# Nanobody variants against a UPF0313 domain-containing protein

The target is a bacterial UPF0313 domain-containing protein.

Target sequence: MFLPTTPEEFKKLGWDRADVLLVSGDSYIDSPFIGTAVIGRALTQAGFRVGIIAQPDVTSSADIGRLGEPRLFWGVTGGSIDSMVANYTASRKKRHSDDYTPGGVNDRRPDRAVIVYANLIRRYFKDTAPIVLGGIEASLRRVTHYDYWSDRLRRPILFDAKANYLLYGCLLYTSDGADERVGGSFGRCVLCS

Starting nanobody, numbered sequentially along the chain: QVQLVESGGGLVQAGGSLRLSCAASLYIDGYFLSAWFRRAPGKEREFVAAILSSDDRTYYADSVKGRFTISRDHAKNTVSLQMNSLRPEDTAVYYCAILTLSSSGGGFALKSYWGQGTRVTVSA

All structures and binding effects described here come from computation, not from measurement.

## Phe108→Asp

Q: What happens when Phe108, in the binder's CDR3 loop, becomes aspartate?

A: Predicted binding stays about the same. Phe108 lies against a hydrophobic patch that includes target Ile39, Val76, Val132 and Leu167, whereas the charged Asp108 finds no lasting partner and the binder shifts. The contacts do not explain why this costs so little. The starting nanobody remains the parent sequence.

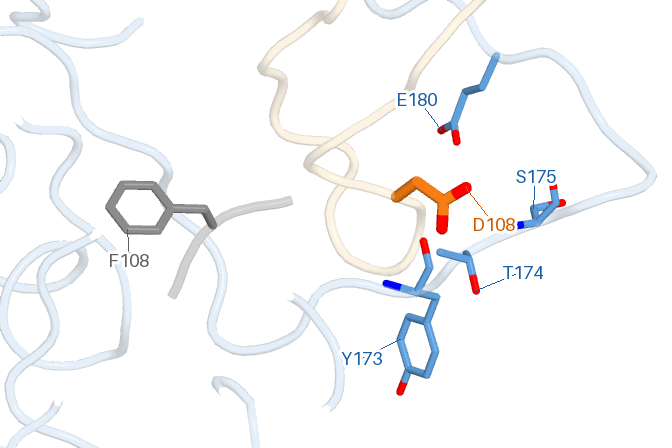
Phe108→Asp near target Tyr173, Thr174, Ser175 and Glu180, with the old binder overlaid on the new pose, the old side chain gray, the new one orange and target residues blue. These views use one predicted model apiece and draw its polar contacts as dashes; the text follows the consensus of the predictions, so the two can differ.

## Phe108→Tyr

Q: How does tyrosine fare at the same binder position?

A: The modelled interface is about as good as before. With the added hydroxyl, the binder docks differently and the ring meets target Tyr168 instead of the hydrophobic patch. This candidate therefore says little about whether tyrosine fits the original site, and it is not kept.

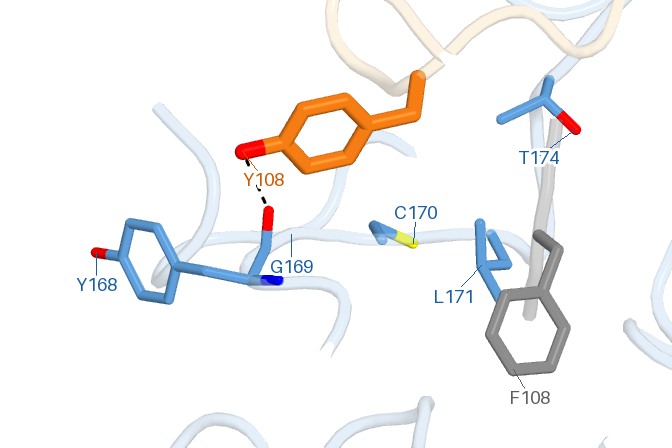
Phe108→Tyr near target Tyr168, Gly169 and Cys170, with the old binder overlaid on the new pose.

## Tyr31→Phe

Q: What does removing the hydroxyl from Tyr31, in the binder's CDR1, do?

A: This candidate is expected to be a stronger binder. Tyr31 has no stable contact, but Phe31 settles against target Phe73, Val132, Tyr165 and Leu167, probably because a plain ring is easier to bury among nonpolar groups. As the pose shifts, binder Phe32 gives up target Phe73 and Val132, and binder Leu33 reaches target Phe48 and Leu72. The change is carried forward.

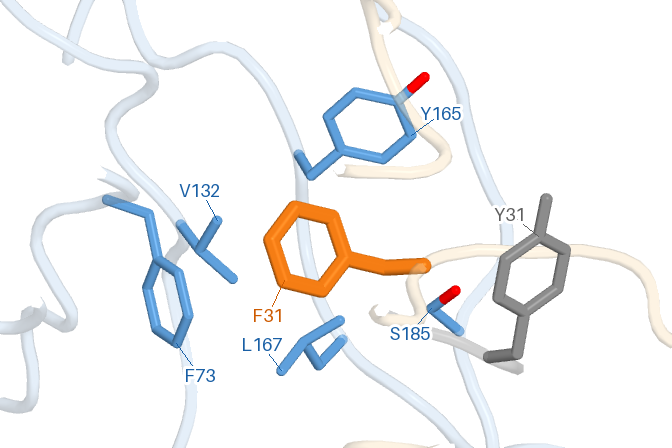
Tyr31→Phe with target Phe73, Val132, Tyr165 and Leu167, the old binder overlaid on the new pose.

## Phe108→Leu

Q: With Phe31 in place, what if binder Phe108 becomes leucine?

A: The modelled interface deteriorates. The ring spans target Leu22, Ile39, Gly75 to Thr77, Val132 to Gly134 and Leu167, of which leucine reaches only Ile39 and Leu167. In this pose, a smaller hydrophobic side chain seems to leave the site underfilled. Phe108 stays.

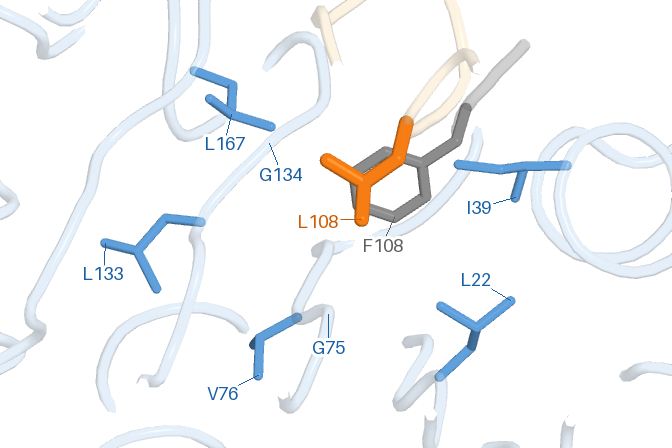
Phe108→Leu among target Leu22, Ile39, Val76, Leu133 and Leu167.

## Gly107→Lys

Q: What is the effect of lysine in place of Gly107 in the binder's CDR3?

A: A weaker binder is expected. Gly107 forms a backbone hydrogen bond with target Gly135, while lysine only grazes target Pro32, Phe33 and Gly35. Binder Gly105 and Gly106 also lose their hydrogen bonds to target Ile136 and Thr77, suggesting that the long, charged side chain unsettles the loop. The change is dropped.

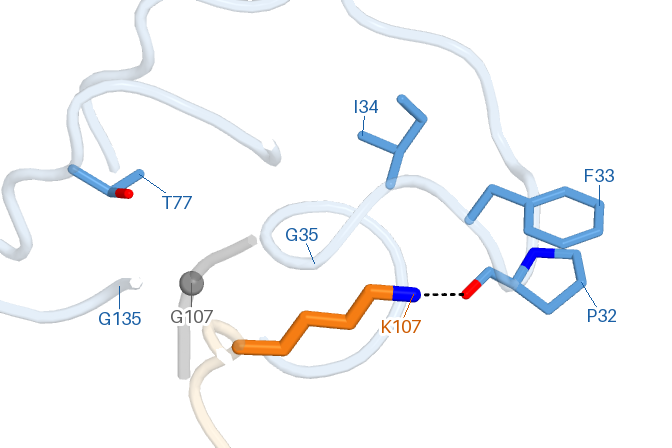
Gly107→Lys near target Pro32, Phe33, Gly35 and Gly135.

## Ser103→Leu

Q: How does the binder respond to leucine at Ser103, also in CDR3?

A: The modelled interface deteriorates sharply. Serine hydrogen-bonds to target Ser139 and the backbone of Gly135, beside Leu167 and Tyr168. With leucine, the binder cannot be placed reliably, so there are no new contacts to interpret. Added bulk without a polar group may be the cause. Ser103 is retained.

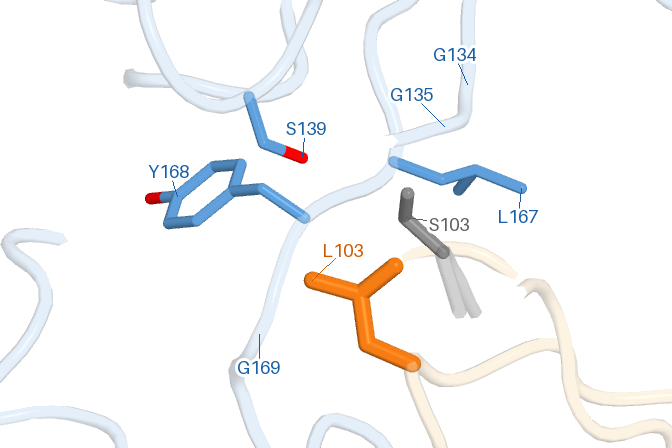
Ser103→Leu with target Gly135, Ser139, Leu167 and Tyr168.

## Ala50→Thr

Q: What comes of replacing Ala50, in the binder's CDR2, with threonine?

A: The modelled interface improves. Alanine hardly reaches target Phe48, whereas threonine rests on both Phe48 and Leu72. The larger, branched side chain plausibly fills a gap, although some contacts elsewhere fade, including that of binder Phe31 with target Leu167. Thr50 joins the parent sequence.

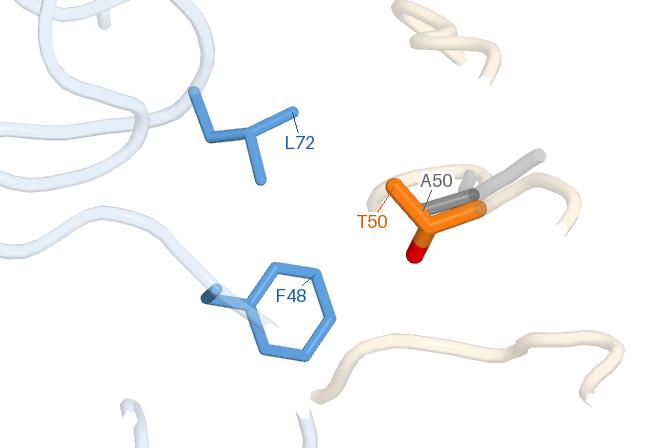
Ala50→Thr beside target Phe48 and Leu72.

## Thr100→Val

Q: What if Thr100 in the binder's CDR3 becomes the similarly shaped valine?

A: The result is expected to be a stronger binder. Neither residue holds a consistent target contact in this comparison, so local contacts do not explain the benefit of swapping a hydroxyl for a methyl. Elsewhere, binder Tyr59 gains a hydrogen bond to target Arg71, which may reflect an indirect effect. Val100 is kept.

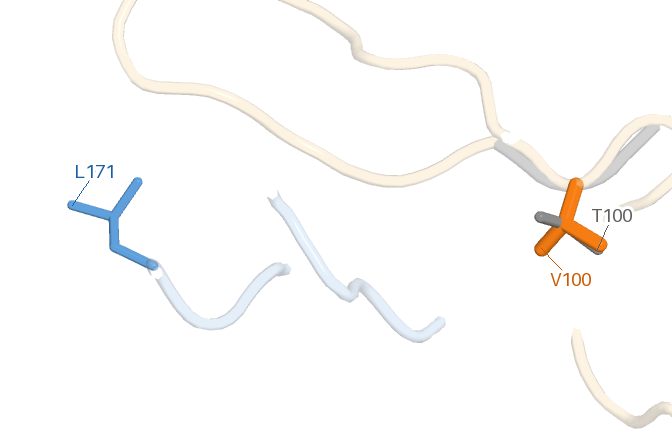
Thr100→Val near target Leu171.

## Leu52→Ile

Q: How does isoleucine compare with Leu52 in the binder's CDR2?

A: The modelled interface deteriorates. Leucine only brushes target Leu72, Phe73 and Pro130, and isoleucine sits more firmly on the first two. However, binder Arg45 loses its hydrogen bond to the backbone of target Gln45. Closer local packing may come at the expense of fit elsewhere, and Leu52 stays.

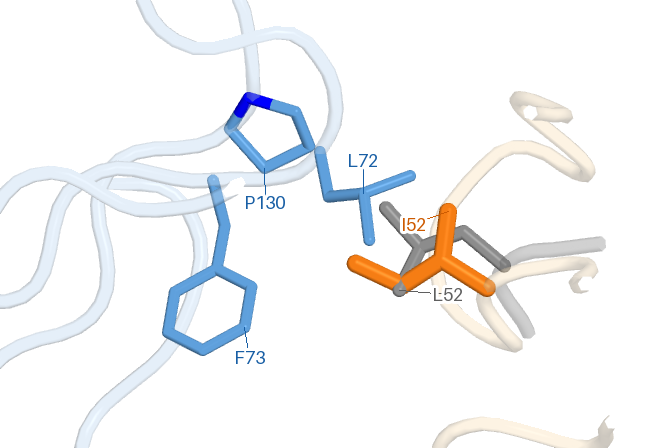
Leu52→Ile with target Leu72, Phe73 and Pro130.

## Ser103→Arg

Q: What does arginine do in place of binder Ser103?

A: This candidate is expected to be a weaker binder. Arginine still touches target Leu167 and Tyr168 and hydrogen-bonds to Ser139, but it leans on Gly135 without serine's hydrogen bond to that backbone. Together with the leucine result, this suggests a site suited to a small polar residue. The parent sequence is unchanged.

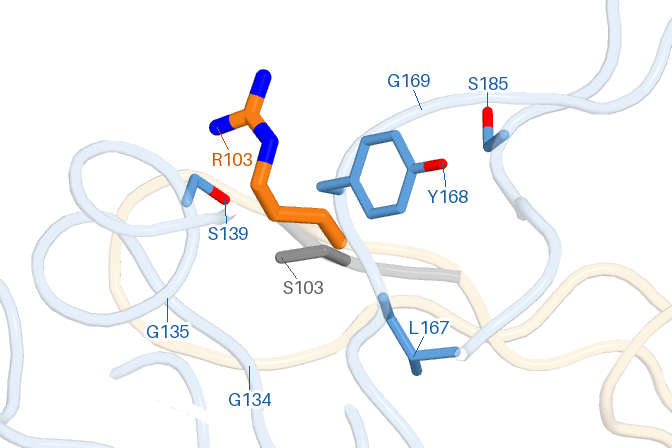
Ser103→Arg among target Gly135, Ser139, Leu167 and Tyr168.

## Ser54→Val + Gly107→Asn

Q: What happens when the binder takes valine at CDR2 position 54 and asparagine at CDR3 position 107?

A: The modelled interface improves, and both changes are carried forward. Val54 keeps serine's contact with target Tyr165 and adds Phe186, a natural partner for a nonpolar side chain. Asn107 trades glycine's backbone bond with target Gly135 for contact with Gly35.

Farther away, binder Leu26 meets target Tyr173, and binder Tyr27 engages target Glu180 and Arg181, while binder Ser103 loses its hydrogen bonds to target Gly135 and Ser139. The wider CDR1 contact may contribute, but neither change is tested alone, so neither can take the credit.

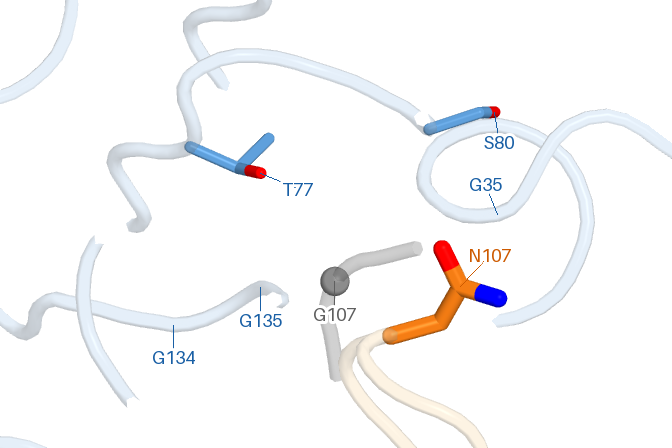
Gly107→Asn near target Gly35, Thr77, Ser80 and Gly135.

## Phe31→Ile + Lys111→Asn

Q: How does the binder fare with isoleucine at position 31 and asparagine at CDR3 position 111?

A: Little difference in binding is expected. Ile31 keeps target Tyr165 and Leu167, gives up Phe73 and Val132, and picks up Phe186, which binder Val54 releases. Asn111 lies against target Leu171, as lysine does. The hydrophobic contacts seem to be redistributed without net gain, and neither change is adopted.

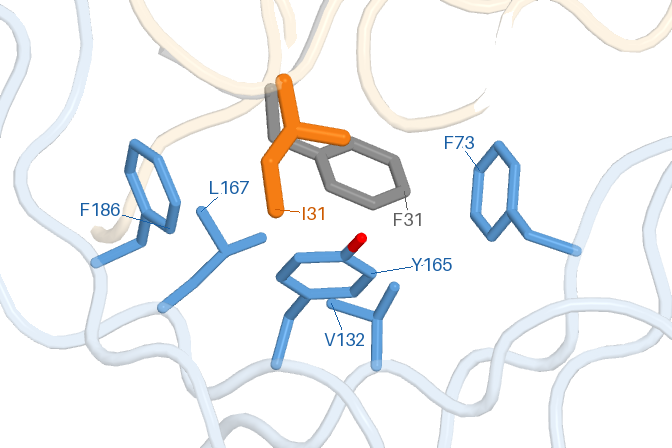
Phe31→Ile with target Phe73, Val132, Tyr165, Leu167 and Phe186.

## Gly30→Glu + Val54→Ile

Q: What follows from glutamate at the binder's CDR1 position 30 together with isoleucine at position 54?

A: A much weaker binder is expected. Gly30 skims target Gly184 and Phe186, whereas glutamate contacts Cys189. Ile54 keeps target Tyr165 but exchanges Phe186 for Pro130. Binder Val2 and Leu26 also lose their hold on target Val182, Tyr173 and Glu180. Either larger side chain could be disturbing this edge of the interface, and both are discarded.

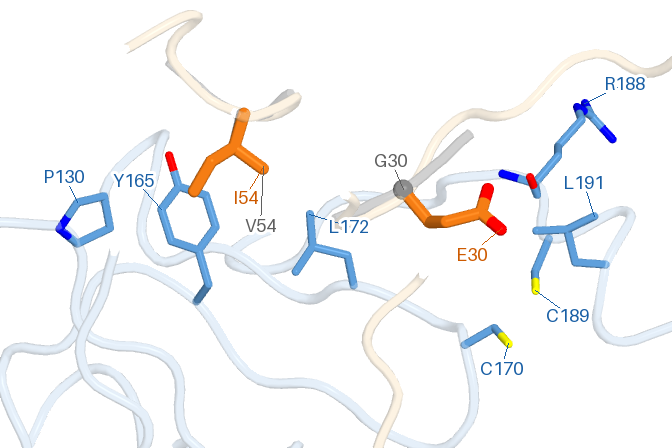
Gly30→Glu + Val54→Ile with target Pro130, Tyr165, Arg188 and Cys189.

## Phe31→Arg

Q: What if binder Phe31 becomes arginine?

A: The modelled interface deteriorates greatly. Arginine keeps none of the ring's contacts with target Phe73, Val132, Tyr165 and Leu167, probably because a charge is costly to bury there. The pose shifts, with binder Phe32 moving onto target Phe73 and Val132, while binder Val2 and Leu26 lose contacts. Phe31 remains.

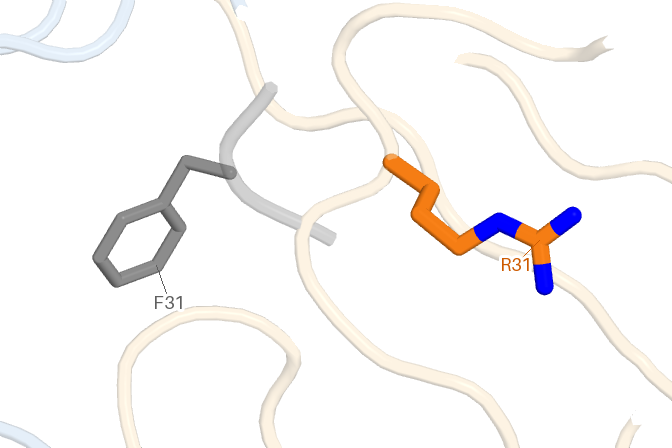
Phe31→Arg with the old binder overlaid on the new pose and no target residue near enough to draw.

## Leu99→Phe

Q: What does an aromatic ring do at Leu99 in the binder's CDR3?

A: The modelled interface holds roughly steady. Phenylalanine keeps leucine's contact with target Phe48 and adds Ala46. Meanwhile, binder Val54 gains a backbone hydrogen bond to target Tyr165 but loses Phe186. There appears to be room for the ring without a clear benefit, so Leu99 stays.

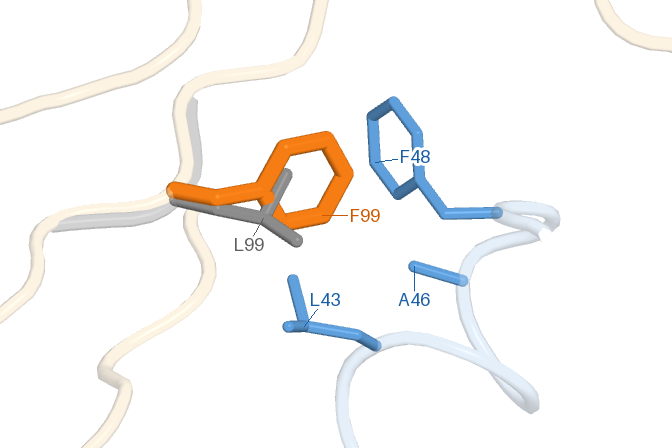
Leu99→Phe beside target Leu43, Ala46 and Phe48.

## Phe31→Ile + Tyr59→Phe

Q: How does the binder do with isoleucine at position 31 and phenylalanine at CDR2 position 59?

A: It is expected to bind about as well as the parent sequence. Ile31 again trades target Phe73 and Val132 for Phe186. Phe59 still rests on target Arg71 but lacks the hydroxyl that hydrogen-bonds to it, so that bond seems dispensable in this pairing. Neither change is kept.

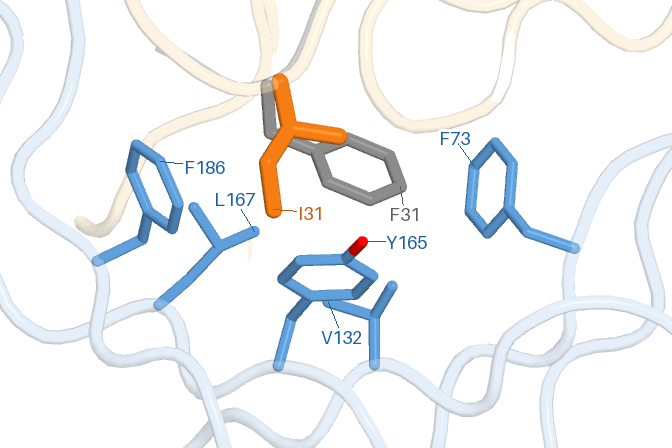
Phe31→Ile among target Phe73, Val132, Tyr165, Leu167 and Phe186.

## Tyr31→Phe + Ala50→Thr + Ser54→Val + Thr100→Val + Gly107→Asn

Q: Which candidate ranks highest overall?

A: The one with these five changes is expected to be a much stronger binder than the starting nanobody, and its interface is predicted with confidence.

Final sequence: QVQLVESGGGLVQAGGSLRLSCAASLYIDGFFLSAWFRRAPGKEREFVATILSVDDRTYYADSVKGRFTISRDHAKNTVSLQMNSLRPEDTAVYYCAILVLSSSGGNFALKSYWGQGTRVTVSA

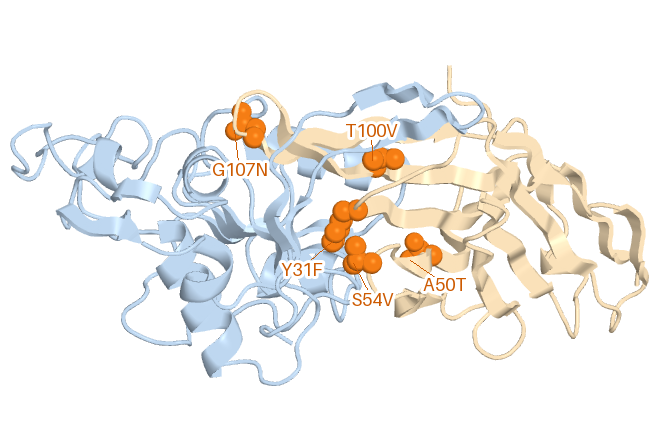
The whole final complex, with the target pale blue, the binder pale orange and side chains that differ from the start as orange spheres.

Q: What does this target want from a binder?

A: The predictions favor hydrophobic side chains on the target's strands. Binder Phe108 covers the patch around target Val76, Val132 and Leu167, and binder Phe31 covers target Phe73 and Tyr165, with isoleucine tolerated at 31 in paired changes. Binder Leu33, Thr50 and Leu99 gather around target Phe48.

They also favor a small polar serine at binder position 103, valine at 100, and Val54 together with Asn107. Backbone hydrogen bonds complete the modelled interface, linking CDR3 to target Ile136, Gly169 and Cys170, and CDR1 to target Glu180 and Val182.

On the binder, the predictions argue against arginine at 31, bulky residues at 103, lysine at 107, leucine at 108, isoleucine at 52, and Glu30 combined with Ile54. Closer contact at one position is not enough by itself, so each change is best judged across the whole modelled interface.